The starting design is an antibody Fv modelled against an antitoxin from Chloroflexota.

Target: MNDSKQIQEPRMSYTTSVLDLDKPVILERDGQPVAVLMSIQEYERYQTLVEQYQKLSALDARRAADRVVFGDLVGCALSSGEPIWSPTPEPRWRIPYRLFDGTLLAVVEVDARTQAVLLTEDERMTLLEQVERSVTAQDASV

Starting design: VH: EVQLQQSGAELVKPGASVKLSCTASGFTITSFPMHWVKQRPEQGLEWIGRINAGYDVIRYDPKFQGKATITADTSSNSAYLQVSSLTSEDTAVYYCARGTFIPGSMGYWGQGTSVTVSS VL: DIQMTQTTSSLSASLGDRVTISCRASQDIRSFLNWYQQKPDGTVKLLIYYTSRLQSGVPSRFSGSGSGTDYSLTISNLEQEDVATYFCQQYRSLPYTFGGGTKLEIK

Computed backbone of the complex, before any changes:
């Protein structure tokens, strides 16, 4: 039976044979999970996976926002920028959209868990009006 | 210069399918939406749908969903419209058009392709 | 679907006249409206986008106005080359829809 253990002394010296951690151990206080004990190798593997996931999640979010903005709304009038992580109140990617002179026109949010593009109908219309006001009626040469 | 060259006139039998082409020059079809518009004399102009090949976004008027299929081939810089299960109501001139930076504005039009469905 | 209505299907006018073509939407389209010219040979051109913005290469005698549900195209100083059918089109929402057209003739 793998019981949760309370770590009492931070300066205590351990040999690696005393803590043979095959799987994470949940530490509890009054029946509530409060911490996880794991090997340093497992922690480093977890950190690597989180970093890889965030890179892929950011790329996917930008692609999803670009599909809505460039594929459905305004074409090649804007450029998208690097996704900005926004963890609160809900985890979201924020993708800035700029005119070629650098002027920020919009920030499009993507739900980090679902990859849903969070543009309301009113926000879509506002972006379209802003592009119309910028007088970019002629296409850029491709 | 921006040009859209459409395929030639078609005479087809009811129940068959037809595939119309629209070849672009002066721009790359991945950079602008490509629209298809149907014109019957009594009905005026009807928007069929659009494709943005750069982002794989396709939109149809629900009336044409399942009837029309819009595709693009980036290697030939061409858009296509396939119309299936042809009836006399499909007799029309079909235009392709390139959008602008504003996806609902059709800035450049092909010459049109006449399709006649005849038994 | 948003319905676009051009109640005048045919219009005759003289050279040099000022002509106004009307277009009505079944609901507010927030100025997301275009005008197209179709010549007798079938050639189609965008004239006006976003209610009043002149497309590049279009003569300044063409102008557009309106808001909400009511829009118009005005041709001042009518010329022979203006013989065509004129269509309005909304892009407020999918599907995009056209008016029935107004055929302009010189008498």
């Amino acid at each position: 039976m793998n019981d949760s253990k309370q770590i009492q002394e931070p300066r205590m010296s351990y040999t690696t044979s005393v803590l043979d951690l095959d799987k994470p151990v949940i530490l509890e206080r009054d029946g509530q999970p409060v911490a996880v004990l794991m090997s340093i190798q497992e922690y480093e593997r977890y950190q690597t996976l989180v970093e890889q996931y965030q890179k892929l999640s950011a790329l996917d979010a930008r692609r999803a926002a670009d599909r809505v903005v460039f594929g459905d709304l305004v074409g090649c009038a804007l450029s998208s920028g690097e996704p900005i992580w926004s963890p609160t109140p809900e985890p979201r990617w924020r993708i800035p959209y700029r005119l070629f002179d650098g002027t920020l026109l919009a920030v499009v949010e993507v739900d980090a868990r679902t990859q849903a593009v969070l543009l309301t109908e009113d926000e879509r219309m506002t972006l379209l009006e802003q592009v119309e006001r910028s007088v970019t009626a002629q296409d850029a040469s491709v | 210069e921006v040009q859209l060259q459409q395929s030639g006139a078609e005479l087809v039998k009811p129940g068959a399918s037809v595939k119309l082409s629209c070849t672009a020059s002066g721009f790359t079809i991945t950079s602008f939406p490509m629209h298809w518009v149907k014109q019957r004399p009594e009905q005026g102009l009807e928007w069929i749908g659009r494709i943005n090949a750069g982002y794989d976004v396709i939109r149809y008027d629900p009336k044409f969903q399942g009837k029309a299929t819009i595709t693009a081939d980036t290697s030939s810089n061409s858009a296509y419209l396939q119309v299936s299960s042809l009836t006399s109501e499909d007799t029309a001139v079909y235009y392709c058009a390139r959008g602008t930076f504003i996806p609902g504005s059709m800035g450049y039009w092909g010459q049109g392709t006449s399709v006649t469905v005849s038994s | 679907d948003i319905q676009m209505t051009q109640t005048t299907s045919s219009l005759s006018a003289s050279l040099g006249d000022r002509v106004t073509i009307s277009c009505r939407a079944s609901q507010d389209i927030r100025s997301f409206l275009n005008w197209y010219q179709q010549k007798p040979d079938g050639t189609v051109k965008l004239l006006i986008y976003y209610t009043s913005r002149l497309q590049s290469g279009v003569p300044s005698r063409f102008s557009g106005s309106g808001s909400g549900t009511d829009y118009s195209l005005t041709i001042s100083n009518l010329e022979q080359e203006d013989v065509a059918t004129y269509f309005c089109q909304q892009y407020r929402s999918l599907p995009y829809t056209f008016g029935g057209g107004t055929k302009l003739e010189i008498k």

The binding effects and structures described here come from prediction, not measurement. Numbering is sequential along each chain. Binder residues are marked VH or VL, and unmarked residues are the target's.

The Fv spans two helical stretches. On one, VH Tyr55 lies against Asp66, Arg67, Phe70 and Gly71, while VH Arg50 and VH Arg59 form salt bridges with Asp72. On the other, VL Phe32 covers Met125, Leu128 and Glu129, flanked by salt bridges from VL Arg92 to Glu121 and VL Arg30 to Glu129. CDR-H3 touches both stretches and the loop around Gly75.

Problem: Rate VH Y55K/R59F as positive, negative or null for affinity.

Solution: Strongly negative, most likely. The parent sequence uses these positions to cover the helix around Phe70 and pair with Asp72. The swaps remove a broad ring and a complementary charge, and either could be responsible. The variant has no reliable modelled placement.

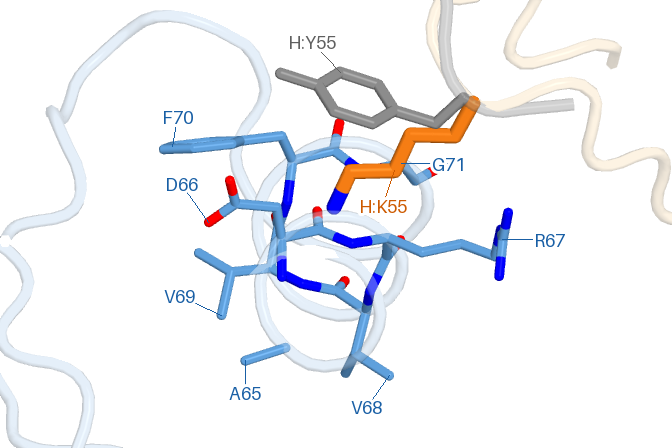
VH Y55K overlaid on the parent's pose near Asp66, Arg67 and Phe70, with the old side chain gray, the new one orange and target residues blue. These views use one predicted model apiece and draw its polar contacts as dashes; only those that persist from model to model count as bonds in the text.

Problem: Is VH F101R with VL R30G an improvement over the parent sequence?

Solution: No, it is predicted to be on par. VH Arg101 keeps the backbone hydrogen bond to Gly75, loses contact with Cys76 and adds a salt bridge to Asp139. VL Gly30 gives up Met125 and the Glu129 salt bridge. The gain and losses may cancel.

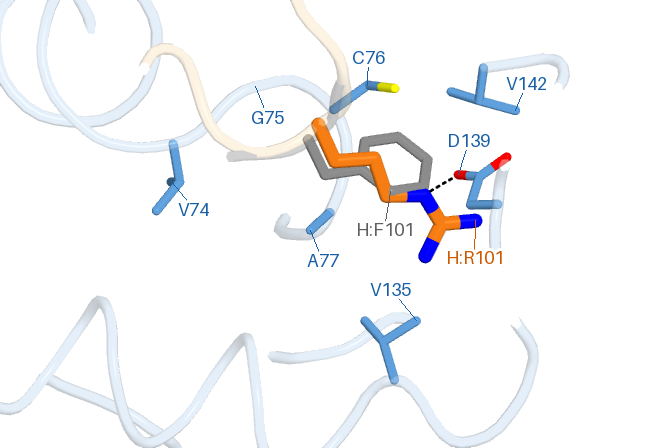
VH F101R near Gly75, Ala77 and Asp139.

Problem: Is this binder improved by VH F101L with VL F32Y?

Solution: It appears not; predicted binding worsens sharply. Leucine replaces the ring beside Cys76, Ala77 and Asp139, and tyrosine adds a hydroxyl to the ring covering Met125 and Leu128. With no dependable pose, the cause stays open.

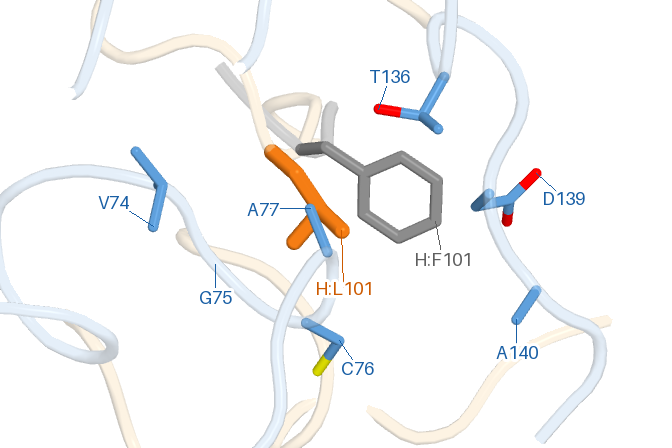
VH F101L overlaid on the parent's pose near Gly75, Cys76 and Ala77.

Problem: How does VH Y55G rate for affinity?

Solution: Strongly negative, by prediction. Glycine removes the ring lying along Asp66, Arg67, Phe70 and Gly71, and no convincing pose remains. This lone swap suggests that the ring is an anchor, though glycine may also loosen the loop.

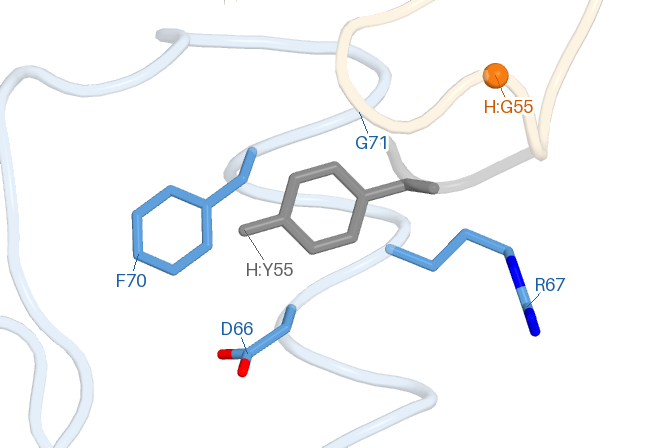
VH Y55G overlaid on the parent's pose near Arg67, Phe70 and Gly71.

Problem: Does VH F32Y with VL Y91T improve on the parent sequence?

Solution: No, it is a predicted step backward. VH Phe32 only grazes Asp139 and Val142, whereas VL Tyr91 touches Leu128 and hydrogen-bonds to Glu132. Threonine may be too short for that job, but the pose is uncertain and neither swap is tested alone.

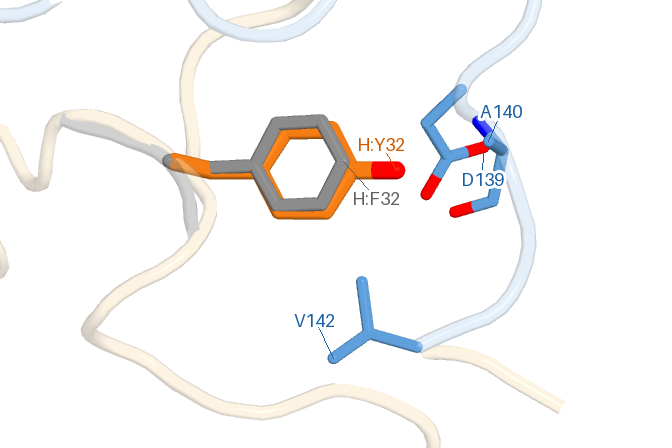
VH F32Y overlaid on the parent's pose near Asp139 and Val142.

Problem: Is this binder improved by VH T100L?

Solution: It appears so in the model. The threonine makes no lasting target contact, leucine merely brushes Gln138, and VH Pro103 loses touch with Val74. These contacts do not explain the gain. The swap enters the parent sequence.

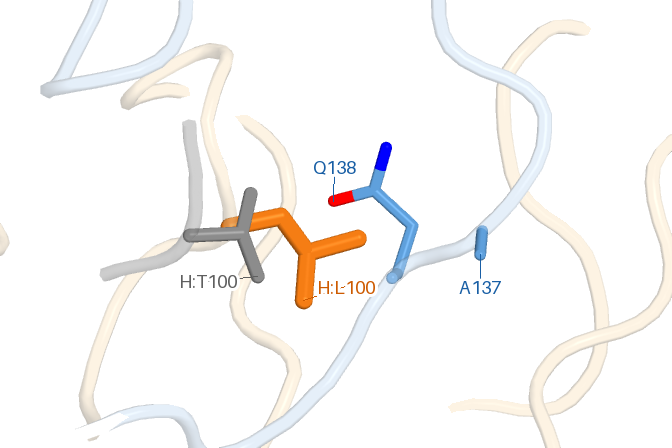
VH T100L near Ala137 and Gln138.

Problem: Rate VL R30H as positive, negative or null for affinity.

Solution: Null, most likely. Shorter and mostly uncharged, histidine only skims Glu129, where arginine forms a salt bridge. VH Ile102 and VH Pro103 meanwhile pick up Val74. The bridge seems dispensable, and the parent sequence stands.

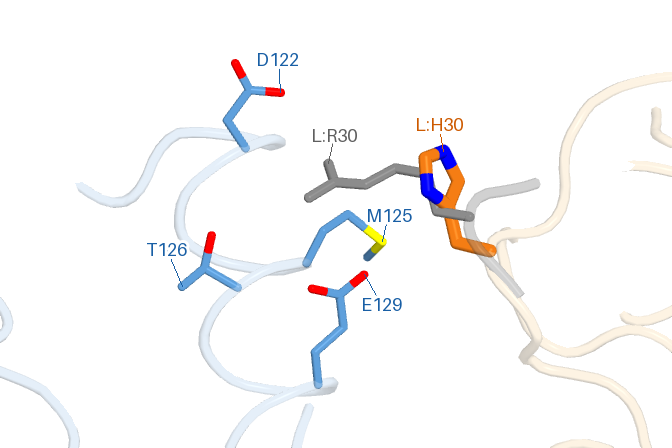
VL R30H near Met125 and Glu129.

Problem: Is VH G26A with VL F32I an improvement over the parent sequence?

Solution: No, the model makes it a step backward. VH Ala26 loses a faint contact with the target's tail. VL Ile32 keeps Leu128 but no longer reaches Met125 or Glu129. Despite added VH contacts with Asp72 and Val74, the missing ring plausibly costs too much, although the swaps are not separated.

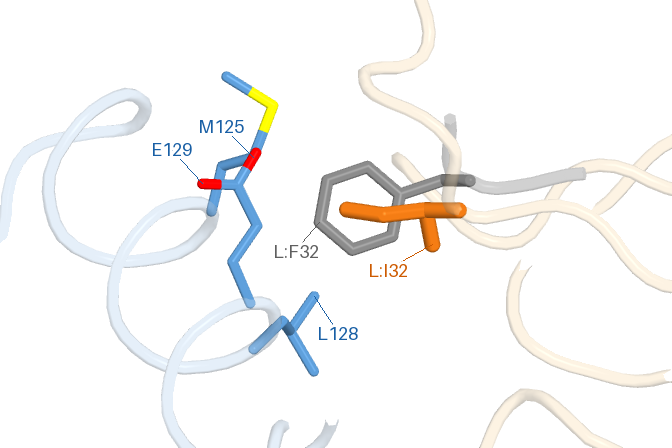
VL F32I near Met125, Leu128 and Glu129.

Problem: Is this binder improved by VH Y55F?

Solution: It appears not; predicted binding hardly changes. Phenylalanine keeps the same partners as tyrosine, including the backbone hydrogen bond to Arg67. Set beside the glycine round, this suggests that the ring matters and its hydroxyl does not. The parent sequence keeps tyrosine.

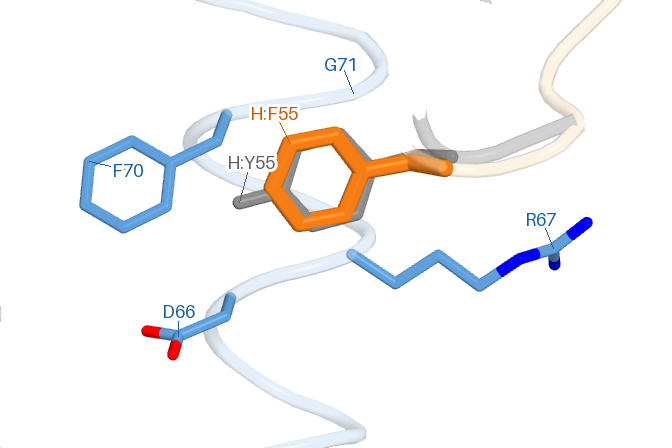
VH Y55F near Asp66, Arg67, Phe70 and Gly71.

Problem: How does VH R50L rate for affinity?

Solution: Null, by prediction. Leucine rests against Asp72 without arginine's salt bridge or hydrogen bond. VH Pro33 gains Asp72 and Leu73, while VH Tyr55 loses packing against Arg67 and Gly71. New packing may offset these losses, and VH Arg59 still offers a positive charge.

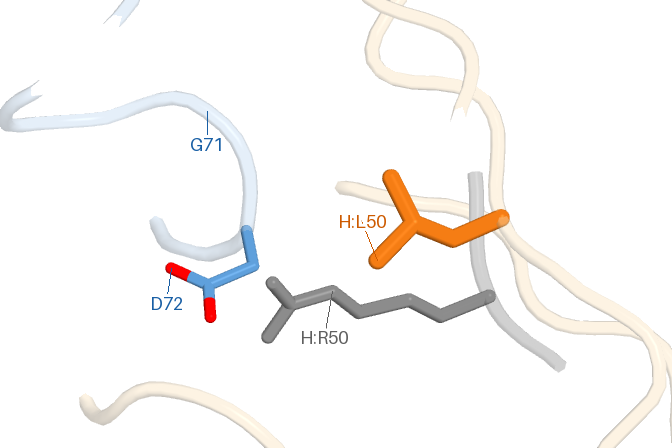
VH R50L near Gly71 and Asp72.

Problem: Does VH S31V/I102M improve on the parent sequence?

Solution: No, it is expected to be on par. VH Val31 settles against Cys76, which serine only grazes. VH Met102 retains Leu128, Val131 and Glu132 and adds Val74. Both suit these largely nonpolar surroundings, yet the extra contact brings no clear benefit.

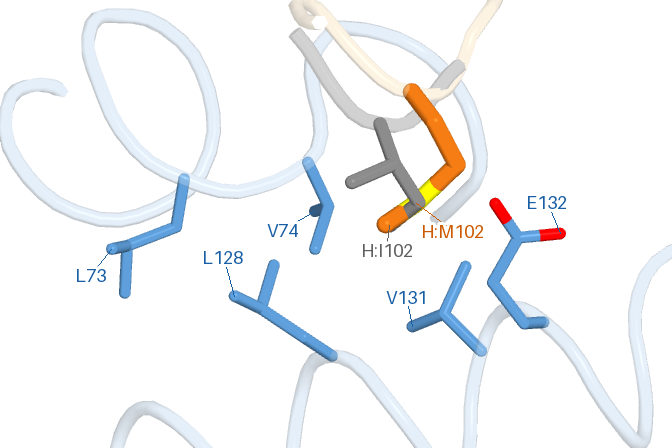
VH I102M near Val74, Leu128, Val131 and Glu132.

Problem: Is this binder improved by VH F32A with VL Y50Q?

Solution: It appears not; predicted binding worsens. VH Ala32 drops a marginal contact with Ser141. VL Gln50 stays against Glu132 and adds a hydrogen bond, but VL Arg53 loses its bond to that residue's backbone. One new polar contact may not repay that loss and the removal of two rings.

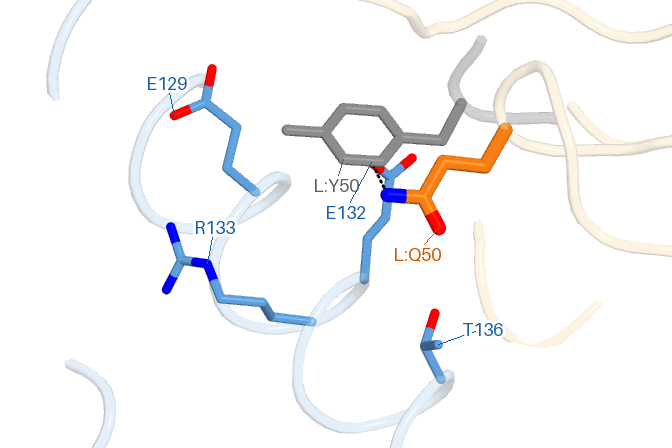
VL Y50Q near Glu129, Glu132 and Arg133.

Problem: Rate VH P33F as positive, negative or null for affinity.

Solution: Positive, most likely. Proline makes no consistent target contact, while phenylalanine reaches Gly71 and Asp72, and VH Ile102 gains Val74. Glycine leaves the helix backbone exposed, so a flat ring probably fills unused space there. The swap joins the parent sequence.

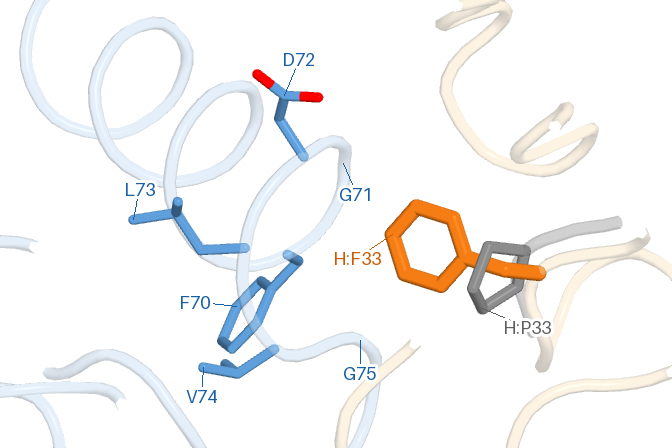
VH P33F near Gly71, Asp72 and Leu73.

Problem: Is VH P103V/S105H an improvement over the parent sequence?

Solution: Yes, a predicted improvement. VH Val103 keeps proline's contact with Leu73, adds Asp72 and forms a backbone hydrogen bond with Leu73, perhaps using the amide hydrogen that proline lacks. VH His105 hydrogen-bonds to Glu132, which serine scarcely reaches. Nearby, VH Phe101 gains Val131 and Glu132, while VH Arg50 loses its bond to the Asp72 backbone. The swaps share the credit, and both carry forward.

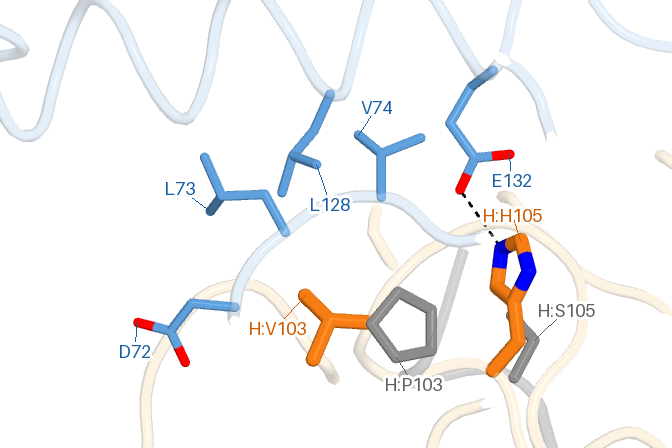
VH P103V/S105H near Asp72, Leu73 and Glu132.

Problem: Is this binder improved by VH S31I/I102T?

Solution: It appears not; the prediction stays level. VH Ile31 makes fuller contact with Cys76. VH Thr102 keeps Leu128, Val131 and Glu132 and adds a hydrogen bond to Glu132, which may offset its smaller nonpolar surface.

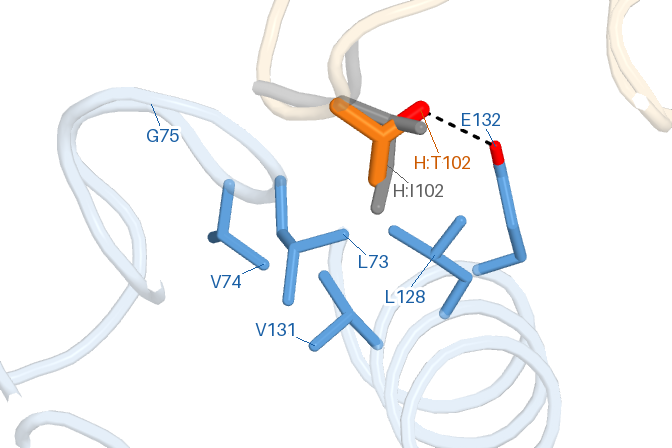
VH I102T near Leu128, Val131 and Glu132.

Problem: How does VL R53Y rate for affinity?

Solution: Null, most likely. Tyrosine trades arginine's hydrogen bond to the Glu132 backbone for packing against Thr136. VL Tyr49 shifts from Ala137 to Thr136, and VL Tyr50 gains Glu129. This edge of the interface seems able to rearrange at little cost.

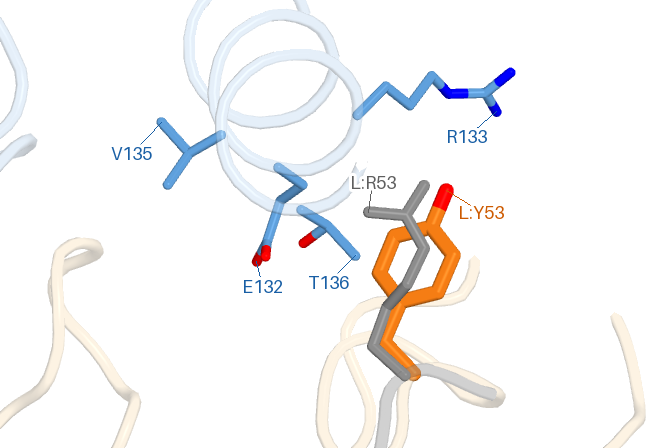
VL R53Y near Glu132 and Thr136.

The best design carries VH P33F/T100L/P103V/S105H. It has a confidently modelled interface and is predicted to bind far better than the start.

Final design: VH: EVQLQQSGAELVKPGASVKLSCTASGFTITSFFMHWVKQRPEQGLEWIGRINAGYDVIRYDPKFQGKATITADTSSNSAYLQVSSLTSEDTAVYYCARGLFIVGHMGYWGQGTSVTVSS VL: DIQMTQTTSSLSASLGDRVTISCRASQDIRSFLNWYQQKPDGTVKLLIYYTSRLQSGVPSRFSGSGSGTDYSLTISNLEQEDVATYFCQQYRSLPYTFGGGTKLEIK

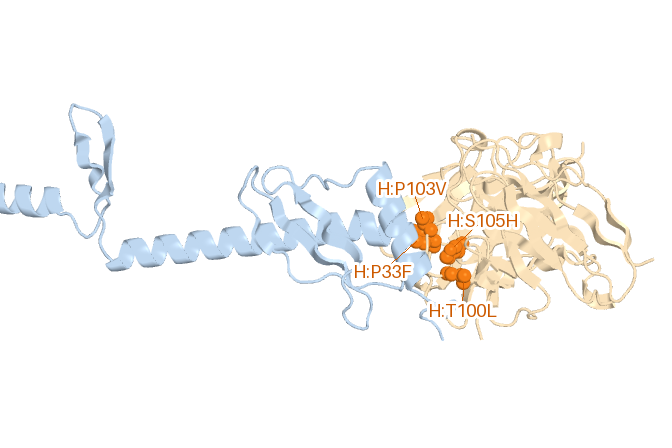
The final complex, with the target pale blue, the binder pale orange and side chains that differ from the start as orange spheres.

Against this target, the predictions favor aromatic rings on the helix around Phe70 and Gly71: tyrosine or phenylalanine at VH 55, and phenylalanine at VH 33. In CDR-H3 they favor leucine at VH 100, for reasons the contacts leave unclear, and VH Val103 together with VH His105, which hydrogen-bond to the Leu73 backbone and to Glu132.

On the other helix, they favor keeping VL Phe32 over Met125 and Leu128, and VL Tyr50 and VL Tyr91 beside Glu132, though that evidence comes from paired swaps. Arginines complement the acidic surface, but those at VH 50, VL 30 and VL 53 each look replaceable, and VH 102 accepts isoleucine, methionine or threonine. The predictions argue against shrinking the rings that lie on either helix, above all VH Tyr55, and against assuming that an extra contact means tighter binding.